Client: The target is an ArsR/SmtB family transcription factor from Thiomicrorhabdus, possibly just one domain of it.

Target sequence: MSELQQSAQFFKALSEPVRLRILNLLLHSDAEICVCALIEALDIPQSVISRHLAYLRKAELVQARREGVWMHYSLHAQMPTMYRSVLAEFKRGSLSEPQLKADFDKIGCVLCVSA

Starting minibinder, 68 residues: GALEAARQAFRRVMRAGPKDLPRRFRELKDAVRRLEREARRTGDPEAARAYERKANNYRMMIRQYEQQ

In silico complex, binder last:
């Protein structure tokens, strides 16, 4: 795949709201996120989330790790510098968008145990 | 209510070690049954849809666990 085609694939991956919601959560996390937690926080059907995670994985923006019955996702370890720069700018402004802020607050609640 | 109880059961599943996982999934399944009943009882269509969406997502996770 050429660098031009790879760049086009990258920007196509960012042009979908559900994928941006997933990326927002991963960008604000210091650790992997279980697919189960993504499904809970985003509150959309599991099949939809799974399809978009596969898209992001094929675009090499995320990576997956299996742990027993659980799948964990994180940002891909090796991204071109341009991709990291674009994603950093998205992250910097993302929480001013109401849906992305709500997702961020929700995942914090899902991952944090209250008594 | 039924929605919050299901959320709490789900959190216990996410935190469970391997030896507790079967019990926690059984508790989640029970909480999902209660949530499904509440979805049928509520007069608020938006609440019913929200309850059903949660229940369906939890059911899918339970099925994946039971198929392992």

What is the site like?

Consultant: It includes the target's helical Cys36, Ile39, Glu40 and Gln46, a loop carrying Asp43, Ile44 and Pro45, and Val69 and Trp70 at a loop and strand. Lys106 and Val110 also border the binder, which mainly presents its first and third helices. Every structure and outcome here is a computed prediction, with no laboratory measurement behind it.

Client: The first trial is R7K+K54A+Y58K. The binder's Arg7 lies near the target's Lys106, Lys54 forms salt bridges to Glu40 and Asp43, and Tyr58 hydrogen-bonds to Glu40.

Consultant: Predicted affinity is far lower, and the binder has no reliable placement. Losing two partners of Glu40 may be responsible, but the three mutations cannot be separated.

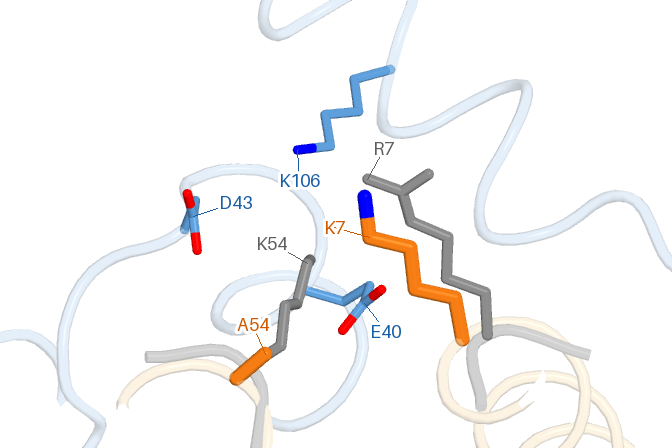
R7K and K54A near the target's Glu40, Asp43 and Lys106, with old side chains gray, new ones orange and target residues blue. The close-ups each come from a single predicted structure, whose polar contacts are dashed; the text follows the consensus of the predictions, so the two can differ.

Client: What about F10L+R53Q+N57T? Phe10 rests on the target's Cys36 and Glu40, Arg53 pairs with Asp43, and Asn57 hydrogen-bonds to the backbone of Ile44 and Gln46.

Consultant: The set is predicted to impair binding, leaving the pose uncertain. Shorter threonine may miss the backbone that asparagine reaches, though either other mutation could contribute.

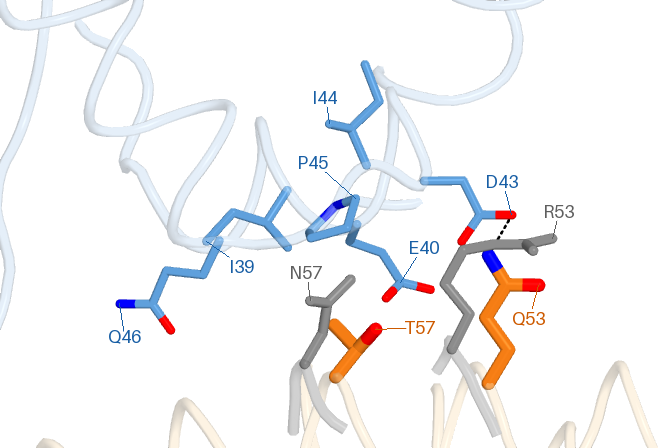
N57T and R53Q beside the target's Ile39, Asp43, Ile44 and Gln46.

Client: Q64L replaces a glutamine that hydrogen-bonds to the target's Gln46.

Consultant: It scores below the parent sequence, with no dependable pose. Leucine cannot make that bond, so this spot probably prefers a polar side chain.

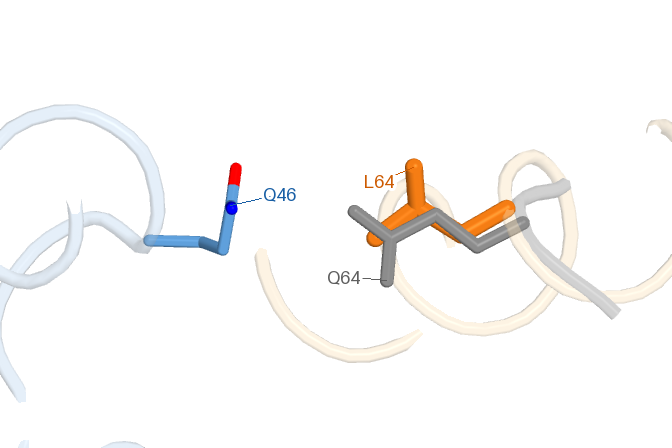
Q64L next to the target's Gln46.

Client: And Q68Y? The binder's last residue, Gln68, touches the target's Val69.

Consultant: That is predicted to improve binding, and it enters the parent sequence. Tyr68 covers both Gly68 and Val69 of the target. Glycine has no side chain, so a flat ring can plausibly settle close to the backbone there.

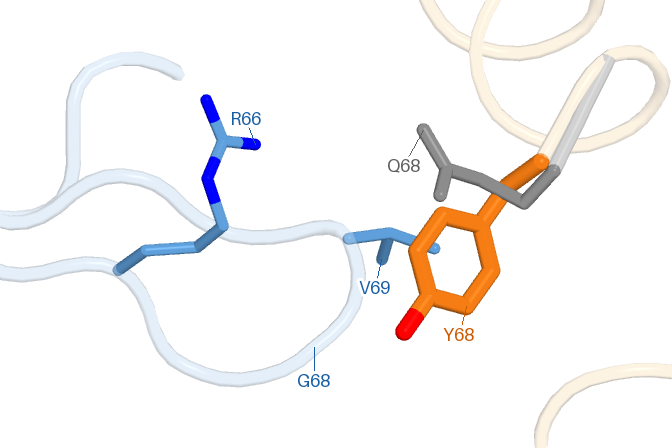
Q68Y by the target's Arg66, Gly68 and Val69.

Client: Next is R53Y. Arg53 lies against the target's Asp43 and makes a salt bridge with it.

Consultant: Predicted affinity is lower, and the binder's position becomes unclear. Tyrosine gives up the charge, and its rigid ring may fit this loop poorly.

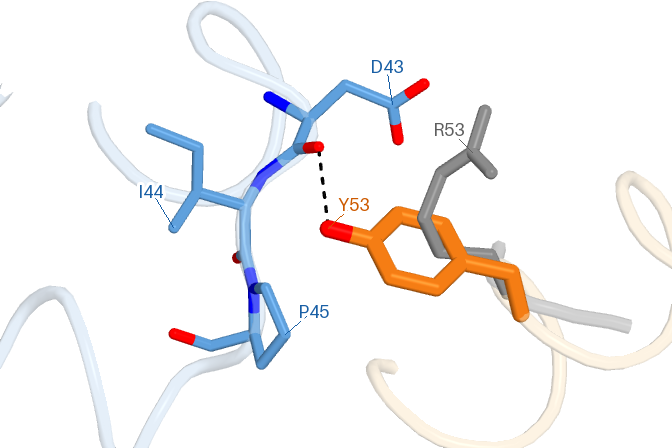
R53Y facing the target's Asp43, Ile44 and Pro45.

Client: How does Q8L+F10K+N57Y fare? Gln8 has no lasting target contact, Phe10 meets Cys36 and Glu40, and Asn57 touches Ile39 while bonding to the target's backbone.

Consultant: It is predicted to be very damaging, and no trustworthy pose emerges. A ring at 57 could crowd the backbone, and lysine at 10 puts charge into a largely nonpolar contact. Either might account for it.

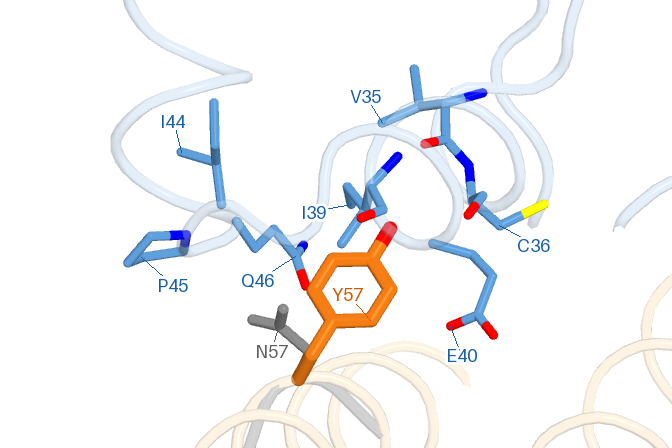
N57Y laid onto the earlier design's pose, among the target's Ile39, Ile44, Pro45 and Gln46.

Client: Y58F removes only a hydroxyl. Tyr58 leans on the target's Glu40 and hydrogen-bonds to it.

Consultant: The variant scores below the parent sequence. Phe58 still touches Glu40, but the hydrogen bond is gone. The binder's Arg7 gains a salt bridge to Glu40, which apparently does not compensate.

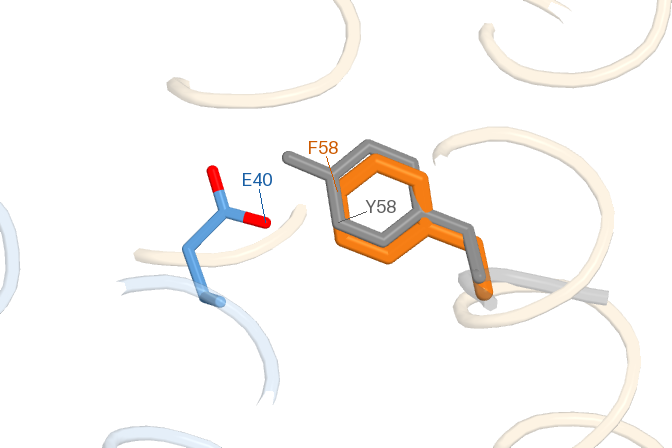
Y58F against the target's Glu40.

Client: Then K29A+A47L+Y68Q. Neither Lys29 nor Ala47 steadily contacts the target, while Tyr68 covers its Gly68 and Val69.

Consultant: Predicted affinity is much lower, with no settled pose. Losing the ring probably costs something, but the starting design has Gln68 and still holds a pose. The other mutations may disturb the binder's own helices; target contacts don't explain their part.

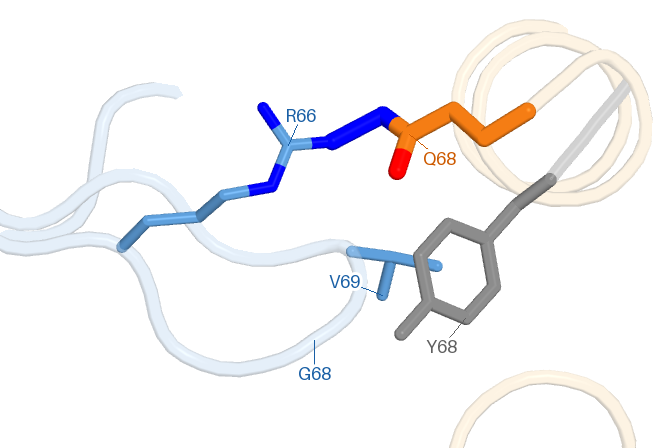
Y68Q near the target's Arg66, Gly68 and Val69.

Client: What of R53K+K54R+Y68Q? Arg53 pairs with the target's Asp43, Lys54 with Glu40 and Asp43, and Tyr68 sits on Gly68 and Val69.

Consultant: This scores far below the parent sequence, and its placement is unreliable. Both positive charges remain, so charge alone seems insufficient. Altered side-chain geometry and the missing ring may both matter.

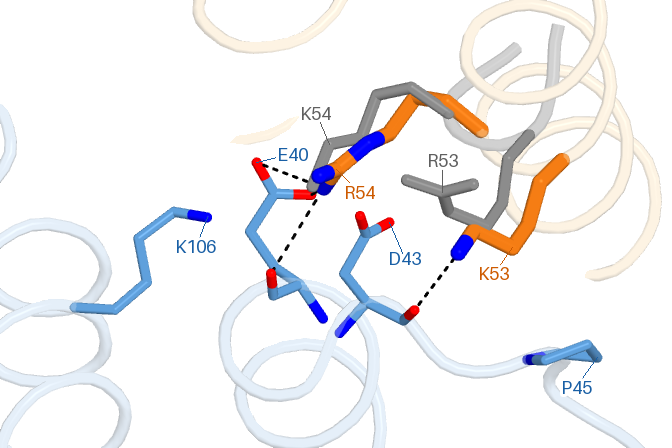
K54R and R53K near the target's Glu40, Asp43, Pro45 and Lys106.

Client: Consider Q8E+V13A+K54L. Gln8 makes no regular contact, Val13 touches the target's Trp70, and Lys54 bridges Glu40 and Asp43.

Consultant: The combination is predicted to impair binding severely, with no clear pose. Leucine cannot pair with the acids, and alanine offers Trp70 less surface. Both are plausible costs, though neither is isolated.

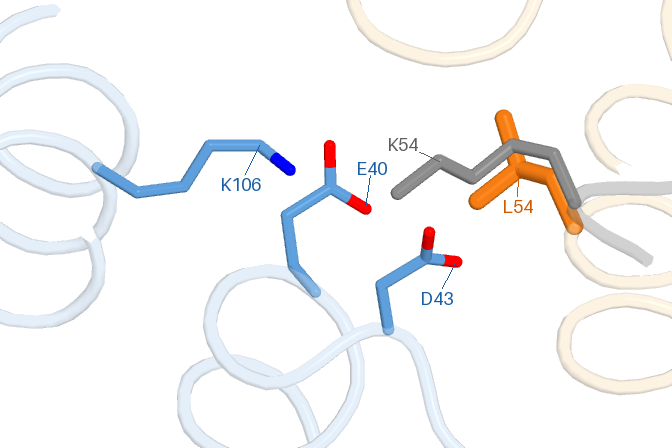
K54L by the target's Glu40, Asp43 and Lys106.

Client: M61F changes a methionine lying against the target's Cys36 and Ile39.

Consultant: Predicted affinity is lower. Phe61 keeps both contacts and also reaches Trp70, so the contacts alone don't explain it. The ring may be too bulky or stiff for this space.

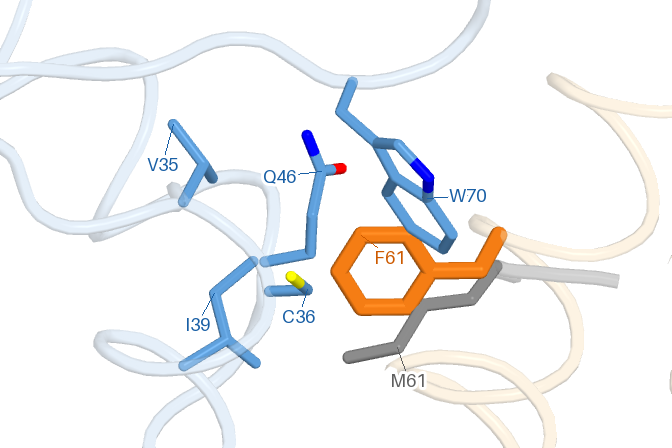
M61F among the target's Cys36, Ile39, Gln46 and Trp70.

Client: And Y68F, where the binder's tyrosine covers the target's Gly68 and Val69?

Consultant: It is predicted to be tolerated, with essentially no change, so the parent sequence keeps tyrosine. Phe68 makes the same contacts, suggesting that the ring matters here and the hydroxyl is dispensable.

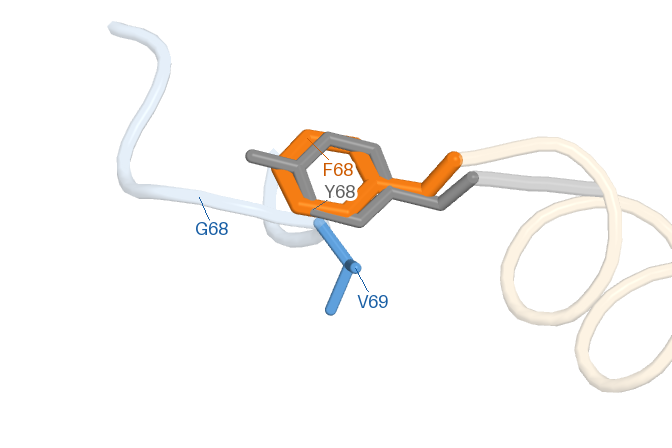
Y68F over the target's Gly68 and Val69.

Client: R53M replaces the arginine that touches and pairs with the target's Asp43.

Consultant: This is predicted to be advantageous and joins the parent sequence. Met53 lies along Asp43, Ile44 and Pro45. The binder's Asn57 gains contact with Pro45 and Gln46, and Met60 with Gln46, although Gln64 loses its hydrogen bond. A flexible, nonpolar chain seems to fit this loop well enough to outweigh the lost salt bridge, which tyrosine's ring apparently cannot do.

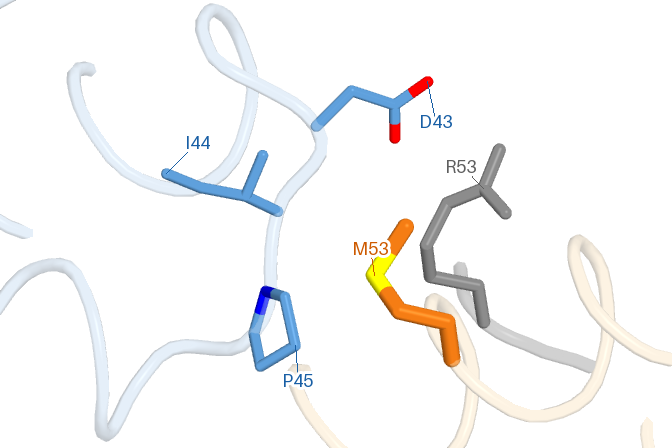
R53M beside the target's Asp43, Ile44 and Pro45.

Client: What happens with M53K, given that Met53 spans the target's Asp43, Ile44 and Pro45?

Consultant: It scores below the parent sequence. Lys53 restores a salt bridge to Asp43 but loses Ile44 and Pro45, which supports the idea that covering the loop is worth more than the ion pair.

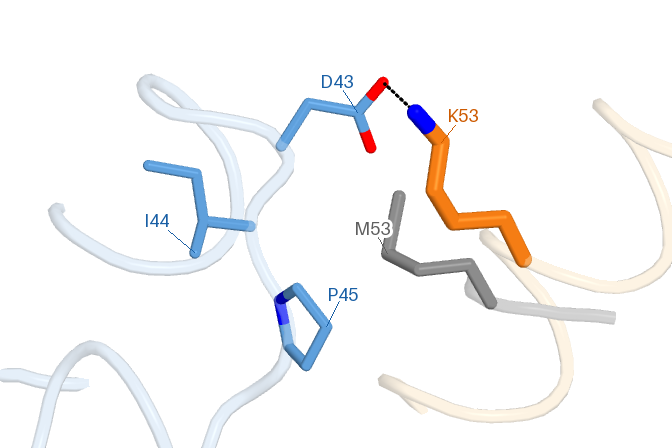
M53K at the target's Asp43, Ile44 and Pro45.

Client: Now M53G+Y58L+Y68R. Met53 covers that same loop, Tyr58 bonds to the target's Glu40, and Tyr68 rests on Gly68 and Val69.

Consultant: Predicted affinity is far lower, and no pose is convincing. Three useful side chains go at once, and glycine may also loosen the helix. Their shares of the loss are unknown.

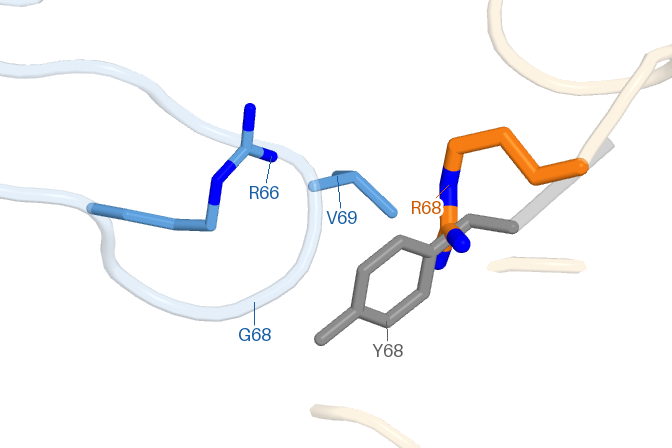
Y68R near the target's Arg66, Gly68 and Val69.

Client: How about F10M+K54R+M61Q? Phe10 contacts the target's Cys36 and Glu40, Lys54 pairs with Glu40 and Asp43, and Met61 touches Cys36.

Consultant: Together they are predicted to improve binding, and all three carry forward. Arg54 keeps both salt bridges, despite lying near the target's positive Lys106. Met10 only grazes Cys36 and Glu40, and Gln61 brushes Cys36, Ile39 and Gln46. The binder's Arg15 gains contact with Cys112. Less crowding around Cys36 might help, but the contacts offer no clear explanation and no single mutation can take the credit.

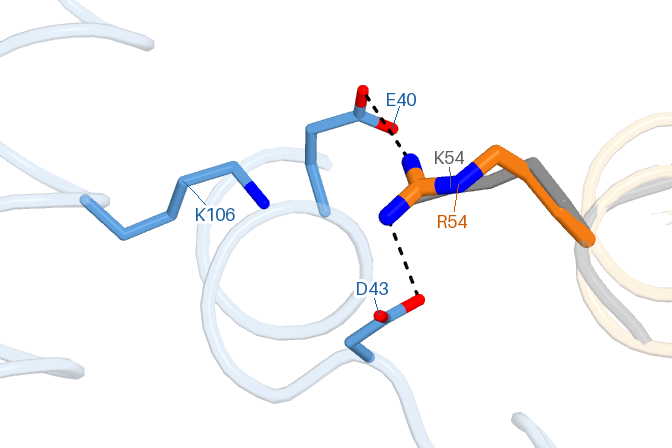
K54R with the target's Glu40, Asp43 and Lys106.

Client: M60S shortens a methionine resting against the target's Gln46.

Consultant: Predicted affinity is about the same, so Met60 stays. Ser60 hardly reaches Gln46, while the binder's Arg15 picks up the target's Val113. The methionine's contact probably contributes little.

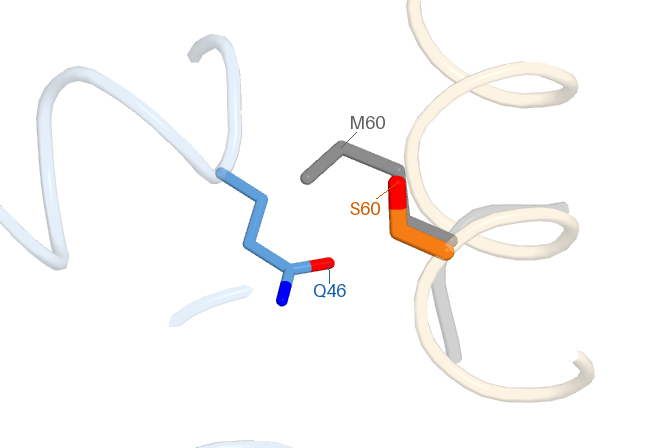
M60S next to the target's Gln46.

Client: What does Y58F do in the present parent sequence? Tyr58 still touches and hydrogen-bonds to the target's Glu40.

Consultant: It is again predicted to impair binding. The ring stays on Glu40 without the hydrogen bond. The binder's Arg54 also loses its salt bridge to Glu40, and Arg15 its contact with Cys112, though Met10 gains Trp70. The hydroxyl may help hold Glu40 in place for its other partner.

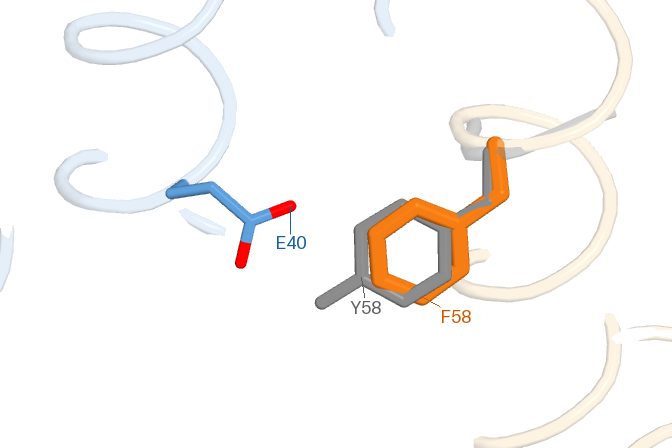
Y58F beside the target's Glu40.

Client: Which design comes out best overall?

Consultant: The one carrying F10M+R53M+K54R+M61Q+Q68Y. It scores far above the starting design, with a confidently predicted interface.

Final sequence: GALEAARQAMRRVMRAGPKDLPRRFRELKDAVRRLEREARRTGDPEAARAYEMRANNYRMQIRQYEQY

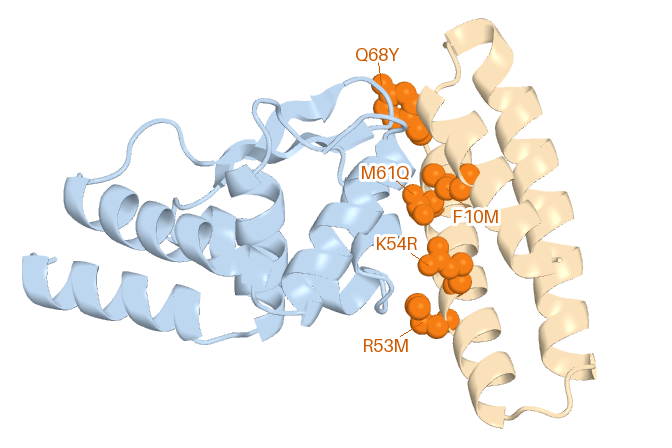
The final complex, with the target pale blue, the binder pale orange and side chains that differ from the start as orange spheres.

Client: So what does this target want from a binder?

Consultant: The predictions favor tyrosine at binder position 58, with its hydroxyl bonded to the target's Glu40, and a flexible, nonpolar methionine at 53 along Asp43, Ile44 and Pro45. At 68 they favor an aromatic ring, tyrosine or phenylalanine, over Gly68 and Val69.

They also point to a positive side chain at 54 for Glu40 and Asp43, and asparagine at 57 for the backbone of Ile44 and Gln46, though those positions only change alongside others. In the final model, the binder's Val13 and Phe25 meet Trp70, and Met14 covers Cys36, Ala37 and Val110. Position 60 looks forgiving.

The predictions argue against removing the hydroxyl at 58, placing tyrosine or a positive charge at 53, and using phenylalanine at 61 or leucine at 64.